# Designing a minibinder for a Lentzea CaMKII association-domain protein

The target is a Lentzea protein containing a calcium/calmodulin-dependent protein kinase II association domain.

Target sequence: MRKHFIGAAGLAGATALLVGCSSAPAQTVTGSAERPTTEQVRALFADWNASLATGDAQKVADHYAPNAVLLPTVSNQVRSTRAEIVDYFEHFLQNKPSGTILDSHVAVLDDDDAIDAGTYRFALTKDGTPTTVDARYTFVYEKVDGKWLIVNHHSSAMPEQA

Starting binder sequence: QRYIEYDFTDDNIEEQQRAVQRELILYLNGDDLEEAEYLIRQLRASARRSRARSEEARNMRAYIEQLYDAYQNGDLEPYKYII

All structures and binding changes here are computed predictions, unconfirmed by measurement.

## Variant 1

The p.Asp11Glu + p.Arg22Thr variant's predicted grip is about the same as the starting design's. Binder position 11, in a loop, makes no steady contact either way. In helix 1, Arg22 and Thr22 both only graze the target around Met158 and Glu160, so little seems to be at stake. The starting sequence remains the working design.

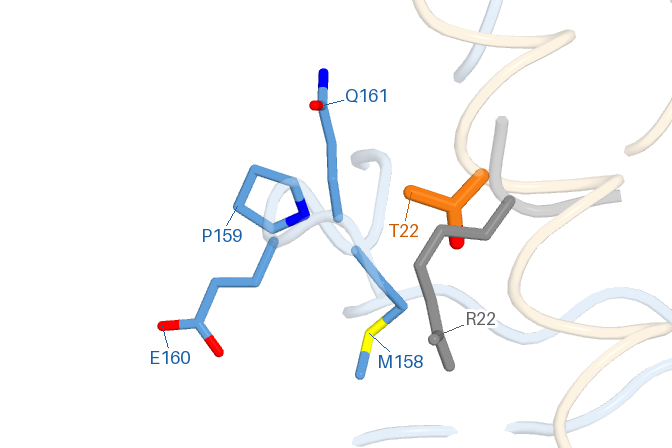
The replacement p.Arg22Thr near target Met158, Pro159, Glu160 and Gln161, with the old side chain gray, the new orange and target residues blue. The close-ups each come from a single predicted structure, whose polar contacts are dashed; the text counts only contacts that most of the models share.

## Variant 2

The model marks p.Glu23Arg + p.Ile25Ala as probably a better binder. In helix 1, Glu23 only brushes target Gln161, whereas the positive Arg23 forms a salt bridge with target Glu160. Ile25 rests against target Val74, which the smaller alanine scarcely reaches. Binder Arg18 also gains contacts with target Thr132 through Asp134. Charge pairing and a closer fit could each contribute. Both replacements enter the working design.

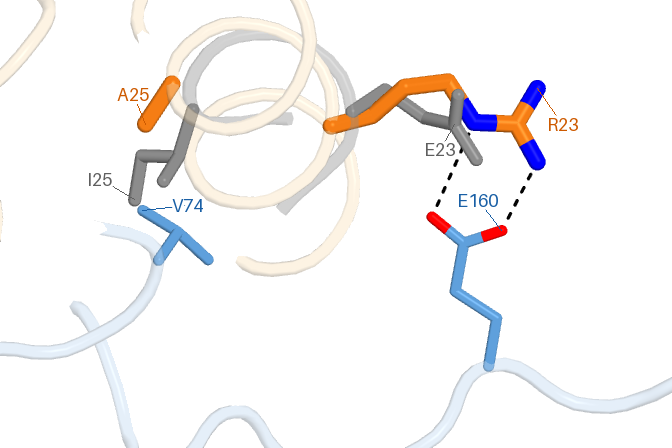
The replacements p.Ile25Ala and p.Glu23Arg by target Val74 and Glu160, with the old binder laid onto the new pose.

## Variant 3

The predicted affinity of p.Leu26Ala + p.Asn29Ser + p.Ile83Ser falls far below that of the working design, and no reliable pose emerges. Binder Leu26 and Asn29 normally lie against target Val74, while the terminal Ile83 nestles among target Trp48, Phe92, Tyr120 and Phe122. Serine is small and polar, a poor filler for an aromatic pocket, although the other replacements may share the blame. None is kept.

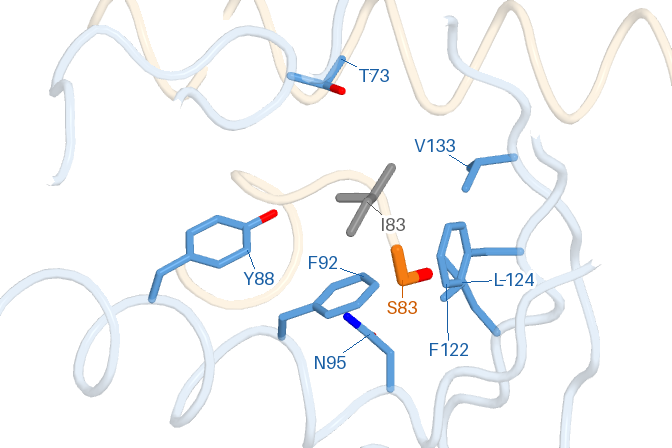
The replacement p.Ile83Ser, laid onto the earlier pose, among target Thr73, Tyr88, Phe92 and Phe122.

## Variant 4

By prediction, p.Arg18Gln + p.Gln66Lys + p.Glu77Ile probably leaves binding about as tight. Gln18 trades arginine's salt bridge with target Asp134 for hydrogen bonds and removes a positive charge near target Arg121. In helix 3, Lys66 gives up hydrogen bonds to target Lys126 and Thr129 and leans on Asp127. In helix 4, Ile77 rests on target His91, which glutamate only skims. Gains and losses may cancel, and the working design stands.

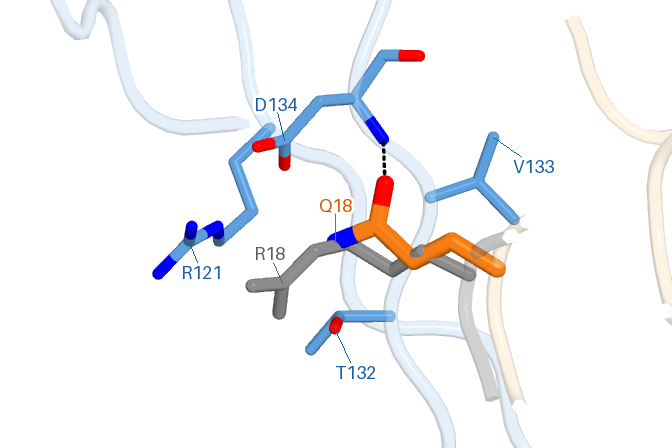
The replacement p.Arg18Gln beside target Arg121, Thr132, Val133 and Asp134.

## Variant 5

The computed verdict on p.Arg22Val + p.Asn29Phe is detrimental. In the working design, Arg22 now lies along target Ala157 and Met158 and hydrogen-bonds to the latter's backbone, contacts that valine cannot maintain. Phe29 covers target Val74 and Ser75 but loses Asn29's backbone hydrogen bond to Asn76. The added nonpolar surface apparently fails to repay the losses, and neither replacement is kept.

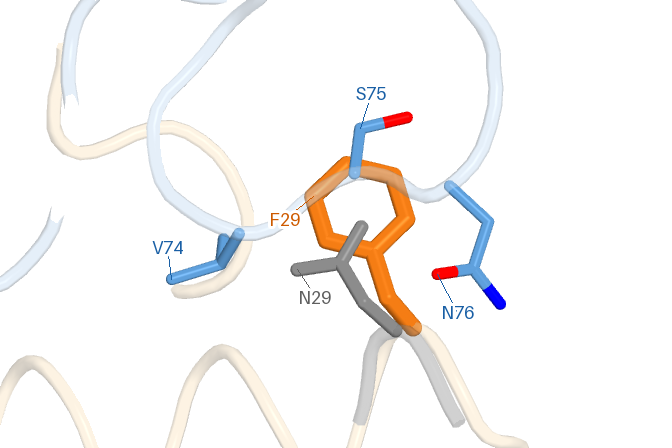
The replacement p.Asn29Phe at target Val74, Ser75 and Asn76.

## Variant 6

The p.Arg22Leu + p.Tyr81Thr variant's predicted grip is far looser, with no trustworthy pose. Besides removing Arg22's contacts, it takes away a ring in the binder's tail that lies against target Tyr88, His91 and Phe92. Threonine is probably too short to cover that aromatic patch, though its effect is not isolated. The variant is dropped.

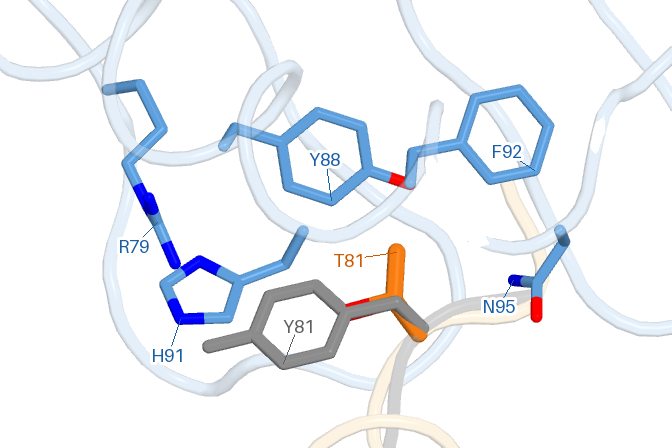
The replacement p.Tyr81Thr near target Tyr88, His91, Phe92 and Asn95.

## Variant 7

The model marks p.Gln17Tyr + p.Arg18Met + p.Leu26Tyr as probably a neutral change. Tyr17 keeps glutamine's contact with target Thr131 and adds a hydrogen bond to the Pro130 backbone. Met18 loses arginine's polar bonds, while binder Glu14 gains a salt bridge with target Arg121. Tyr26 touches target Val74 less than leucine does. These exchanges seem to balance, and none is carried forward.

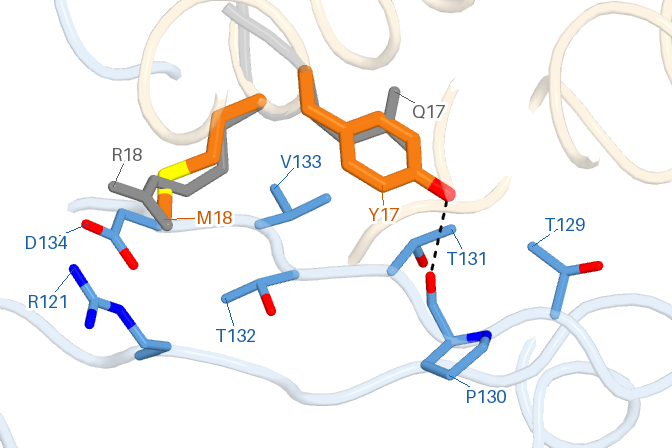
The replacements p.Arg18Met and p.Gln17Tyr along target Pro130 through Asp134, with Arg121 also drawn.

## Variant 8

The predicted affinity of p.Arg18Asn + p.Arg22Thr + p.Ala45Pro exceeds that of the working design. Asn18 hydrogen-bonds to both the side chain and backbone of target Asp134, without arginine's like charge near target Arg121, which pairs with binder Glu14. Thr22 gives up the Met158 contacts, and position 45 in helix 2 stays off the interface.

A short, neutral amide plausibly suits a spot flanked by opposite charges. However, variants 4 and 7 also remove Arg18 without a net gain, so charge relief alone is an incomplete explanation. All three replacements join the working design.

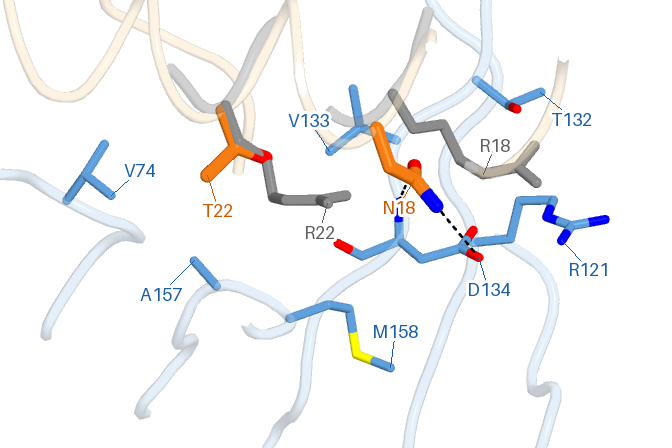
The replacements p.Arg18Asn and p.Arg22Thr near target Arg121, Asp134, Ala157 and Met158.

## Variant 9

By prediction, p.Gln21Ile + p.Arg23Phe + p.Arg53Asp probably leaves binding much weaker. Ile21 cannot make glutamine's hydrogen bonds to target Thr131 and Thr132, and Phe23 loses the salt bridge with target Glu160. Loop position 53 has no steady contact before or after. The pose shifts and binder Asn18 loses its bonds to target Asp134, suggesting that these polar links jointly hold helix 1 in register. The variant is discarded.

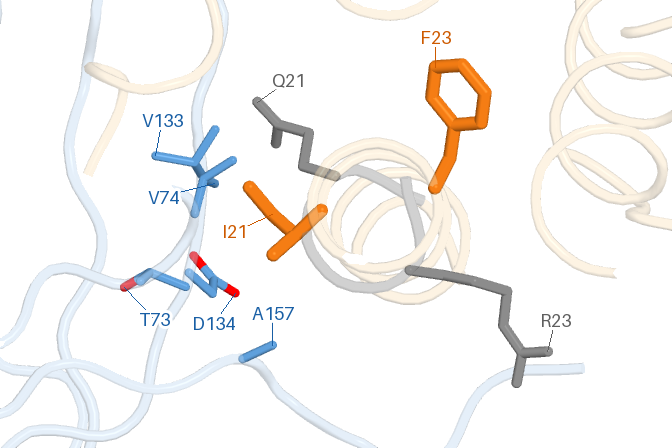
The replacements p.Gln21Ile and p.Arg23Phe near target Val74, Val133 and Ala157, with the old binder laid onto the new pose.

## Variant 10

The computed verdict on p.Glu15Lys + p.Ala25Phe + p.Asn59Ser is strongly detrimental, and the pose becomes unreliable. In the working design, Glu15 hydrogen-bonds to target Gln161, Ala25 sits just off target Val74, and Asn59 rests on target Pro130. A bulky ring at 25 may crowd the interface, but the charge reversal at 15 or the shorter residue at 59 could also matter. None is retained.

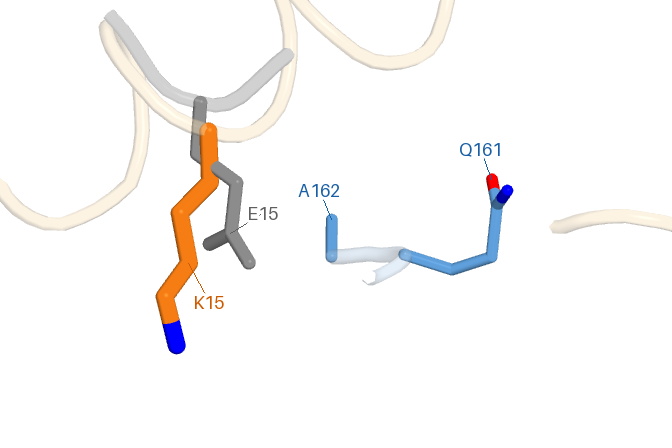
The replacement p.Glu15Lys beside target Gln161 and Ala162.

## Variant 11

The p.Glu14Asp + p.Gln16Ala + p.Ala25Glu variant's predicted grip is far looser. Asp14, one methylene shorter than glutamate, loses the salt bridge to target Arg121. Position 16 makes no steady contact either way. Glu25 presses on target Val74, plausibly a costly place for a charge, and binder Gln17 and Asn18 each lose a hydrogen bond. The working design stands.

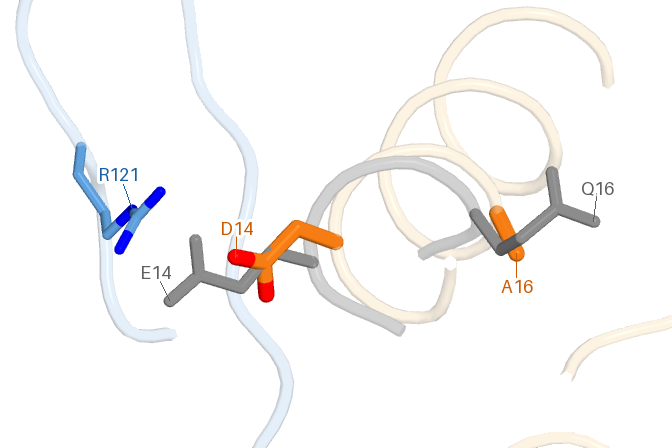
The replacements p.Glu14Asp and p.Gln16Ala, with target Arg121.

## Variant 12

The model marks p.Gln21Ile + p.Gly30Ala as probably neutral. Ile21 exchanges glutamine's hydrogen bonds for packing against target Thr131 and still touches Val133. Position 30 only grazes target Asn76 as either residue. Isoleucine thus seems tolerable here, which points toward the other replacements, or their combination with it, in variant 9. Neither is adopted.

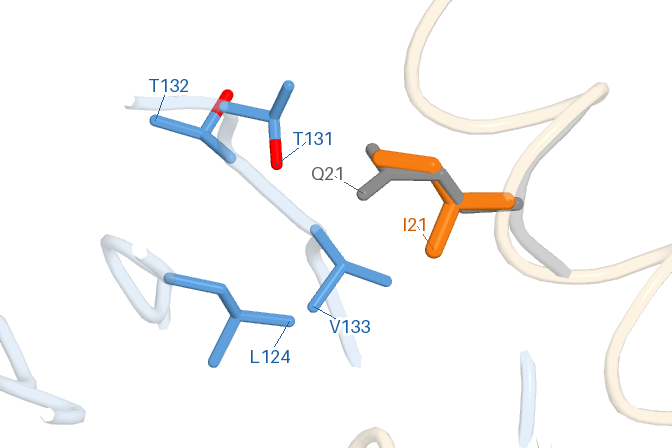
The replacement p.Gln21Ile by target Leu124, Thr131, Thr132 and Val133.

## Variant 13

The predicted affinity of p.Gly30Gln + p.Asn59Tyr + p.Pro78Tyr trails that of the working design. Gln30 has no steady contact, and neighboring Asn29 loses its backbone bond to target Asn76. Tyr59 meets target Pro130 as asparagine does. In helix 4, Tyr78 engages target Gln94, Asn95 and Lys126 more fully than proline. The contacts do not clearly explain the decline, and the variant is dropped.

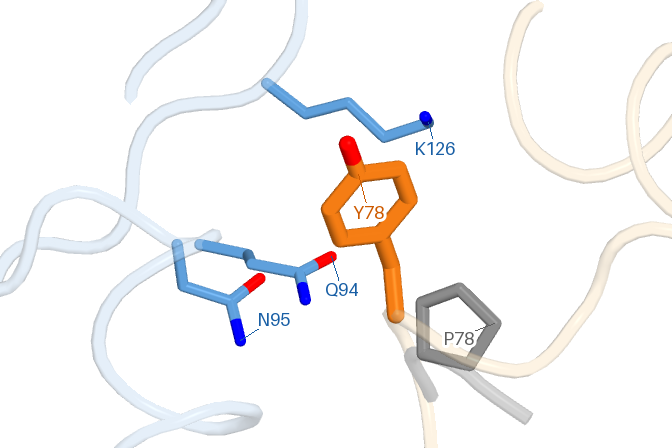
The replacement p.Pro78Tyr near target Gln94, Asn95 and Lys126.

## Variant 14

By prediction, p.Ala19Ser + p.Leu26Arg + p.Ala62Asp probably tightens binding. Where Ala19 simply rests on target Glu160, serine's hydroxyl donates a hydrogen bond. Arg26 preserves leucine's contact with target Val74, presumably through its aliphatic stem. Position 62 in helix 3 only skims target Thr129 either way. The new bond is a plausible cause, though untested alone. All three enter the working design.

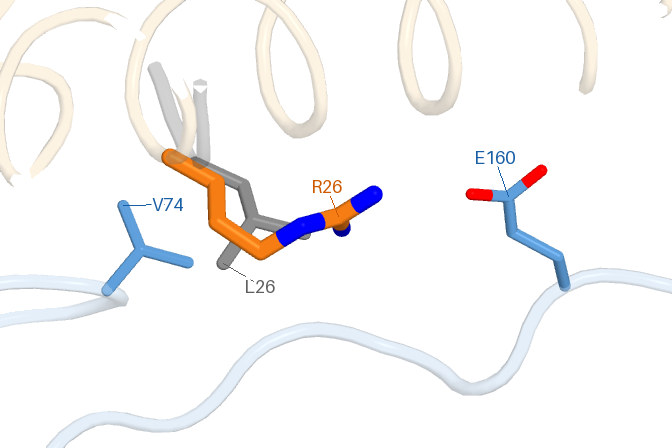
The replacement p.Leu26Arg with target Val74 and Glu160.

## Variant 15

The computed verdict on p.Asn18Arg + p.Arg26Leu, which restores two starting residues, is detrimental. Arg18 forms a salt bridge with target Asp134 and reaches Met158 and the Glu160 backbone, while Leu26 still lies on target Val74. Meanwhile, binder Ser19 and Arg23 both lose their bonds to target Glu160. One new salt bridge apparently does not make up for that disruption. Neither reversion is kept.

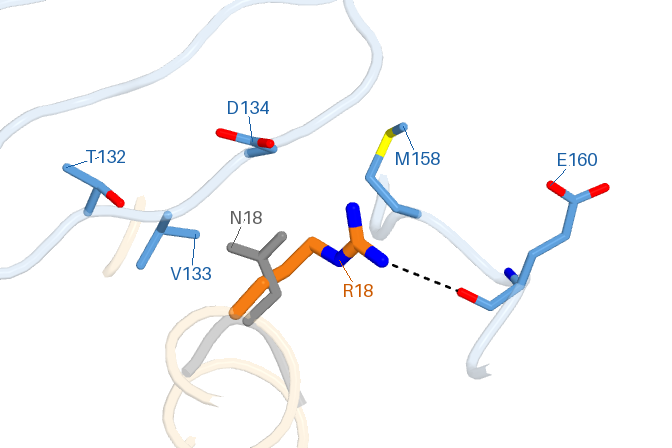
The replacement p.Asn18Arg near target Asp134, Met158 and Glu160.

## Variant 16

The p.Asn18Ser + p.Gln21Ile + p.Arg23Glu variant's predicted grip is looser. Ser18 keeps only the backbone hydrogen bond to target Asp134, and Ile21 again trades hydrogen bonds for packing. Glu23 forfeits the salt bridge with target Glu160, which it may repel, and binder Ser19 loses its bond there too. Given variant 12, positions 18 and 23 are the likelier causes. The working design stands.

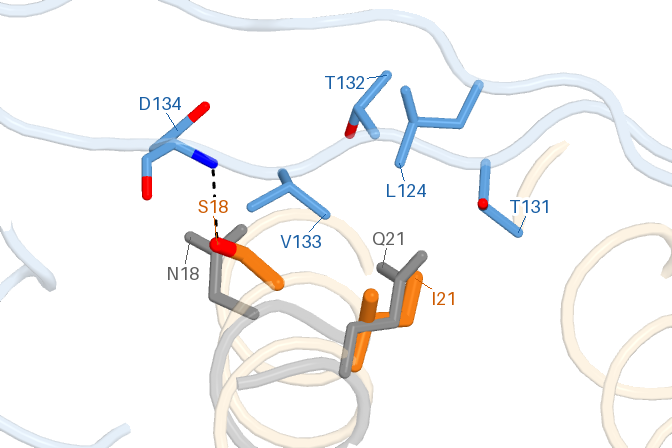
The replacements p.Gln21Ile and p.Asn18Ser along target Thr131 through Asp134.

## The resulting design

Variant 14 is the best overall, with a confidently modelled interface and far better predicted binding than the start. It carries p.Arg18Asn + p.Ala19Ser + p.Arg22Thr + p.Glu23Arg + p.Ile25Ala + p.Leu26Arg + p.Ala45Pro + p.Ala62Asp.

Final binder sequence: QRYIEYDFTDDNIEEQQNSVQTRLARYLNGDDLEEAEYLIRQLRPSARRSRARSEEARNMRDYIEQLYDAYQNGDLEPYKYII

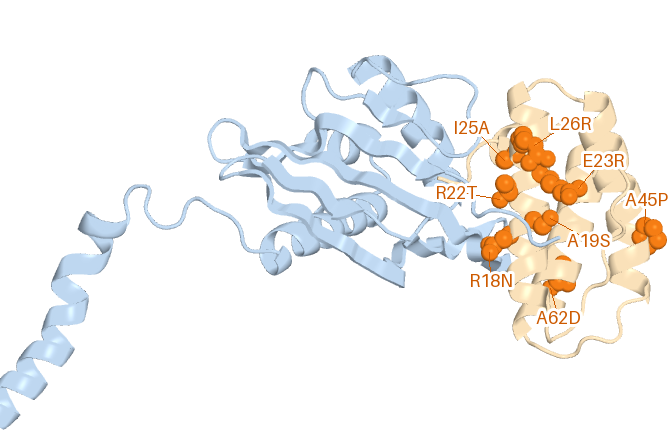
The final complex, with the target pale blue, the binder pale orange and side chains that differ from the start as orange spheres.

## What the target wants

The predictions favor a hydrophobic binder tail. Tyr81 covers target Tyr88, His91 and Phe92; Ile82 meets target Leu124 and Val133; and Ile83 fills the aromatic pocket around target Trp48 and Phe122.

Along helix 1, they favor well-matched polar partners: Glu14 for target Arg121, Asn18 for target Asp134, and Ser19 and Arg23 for target Glu160. Binder position 21 accepts glutamine or isoleucine. Beside target Val74, the preferred arrangement is a small Ala25, with Arg26 and Asn29 supplying the packing.

Although these inferences come from combined replacements, the predictions argue against small polar residues at 81 or 83, bulk or negative charge at 25, a shorter acid at 14, and any change that breaks the bonds to target Glu160.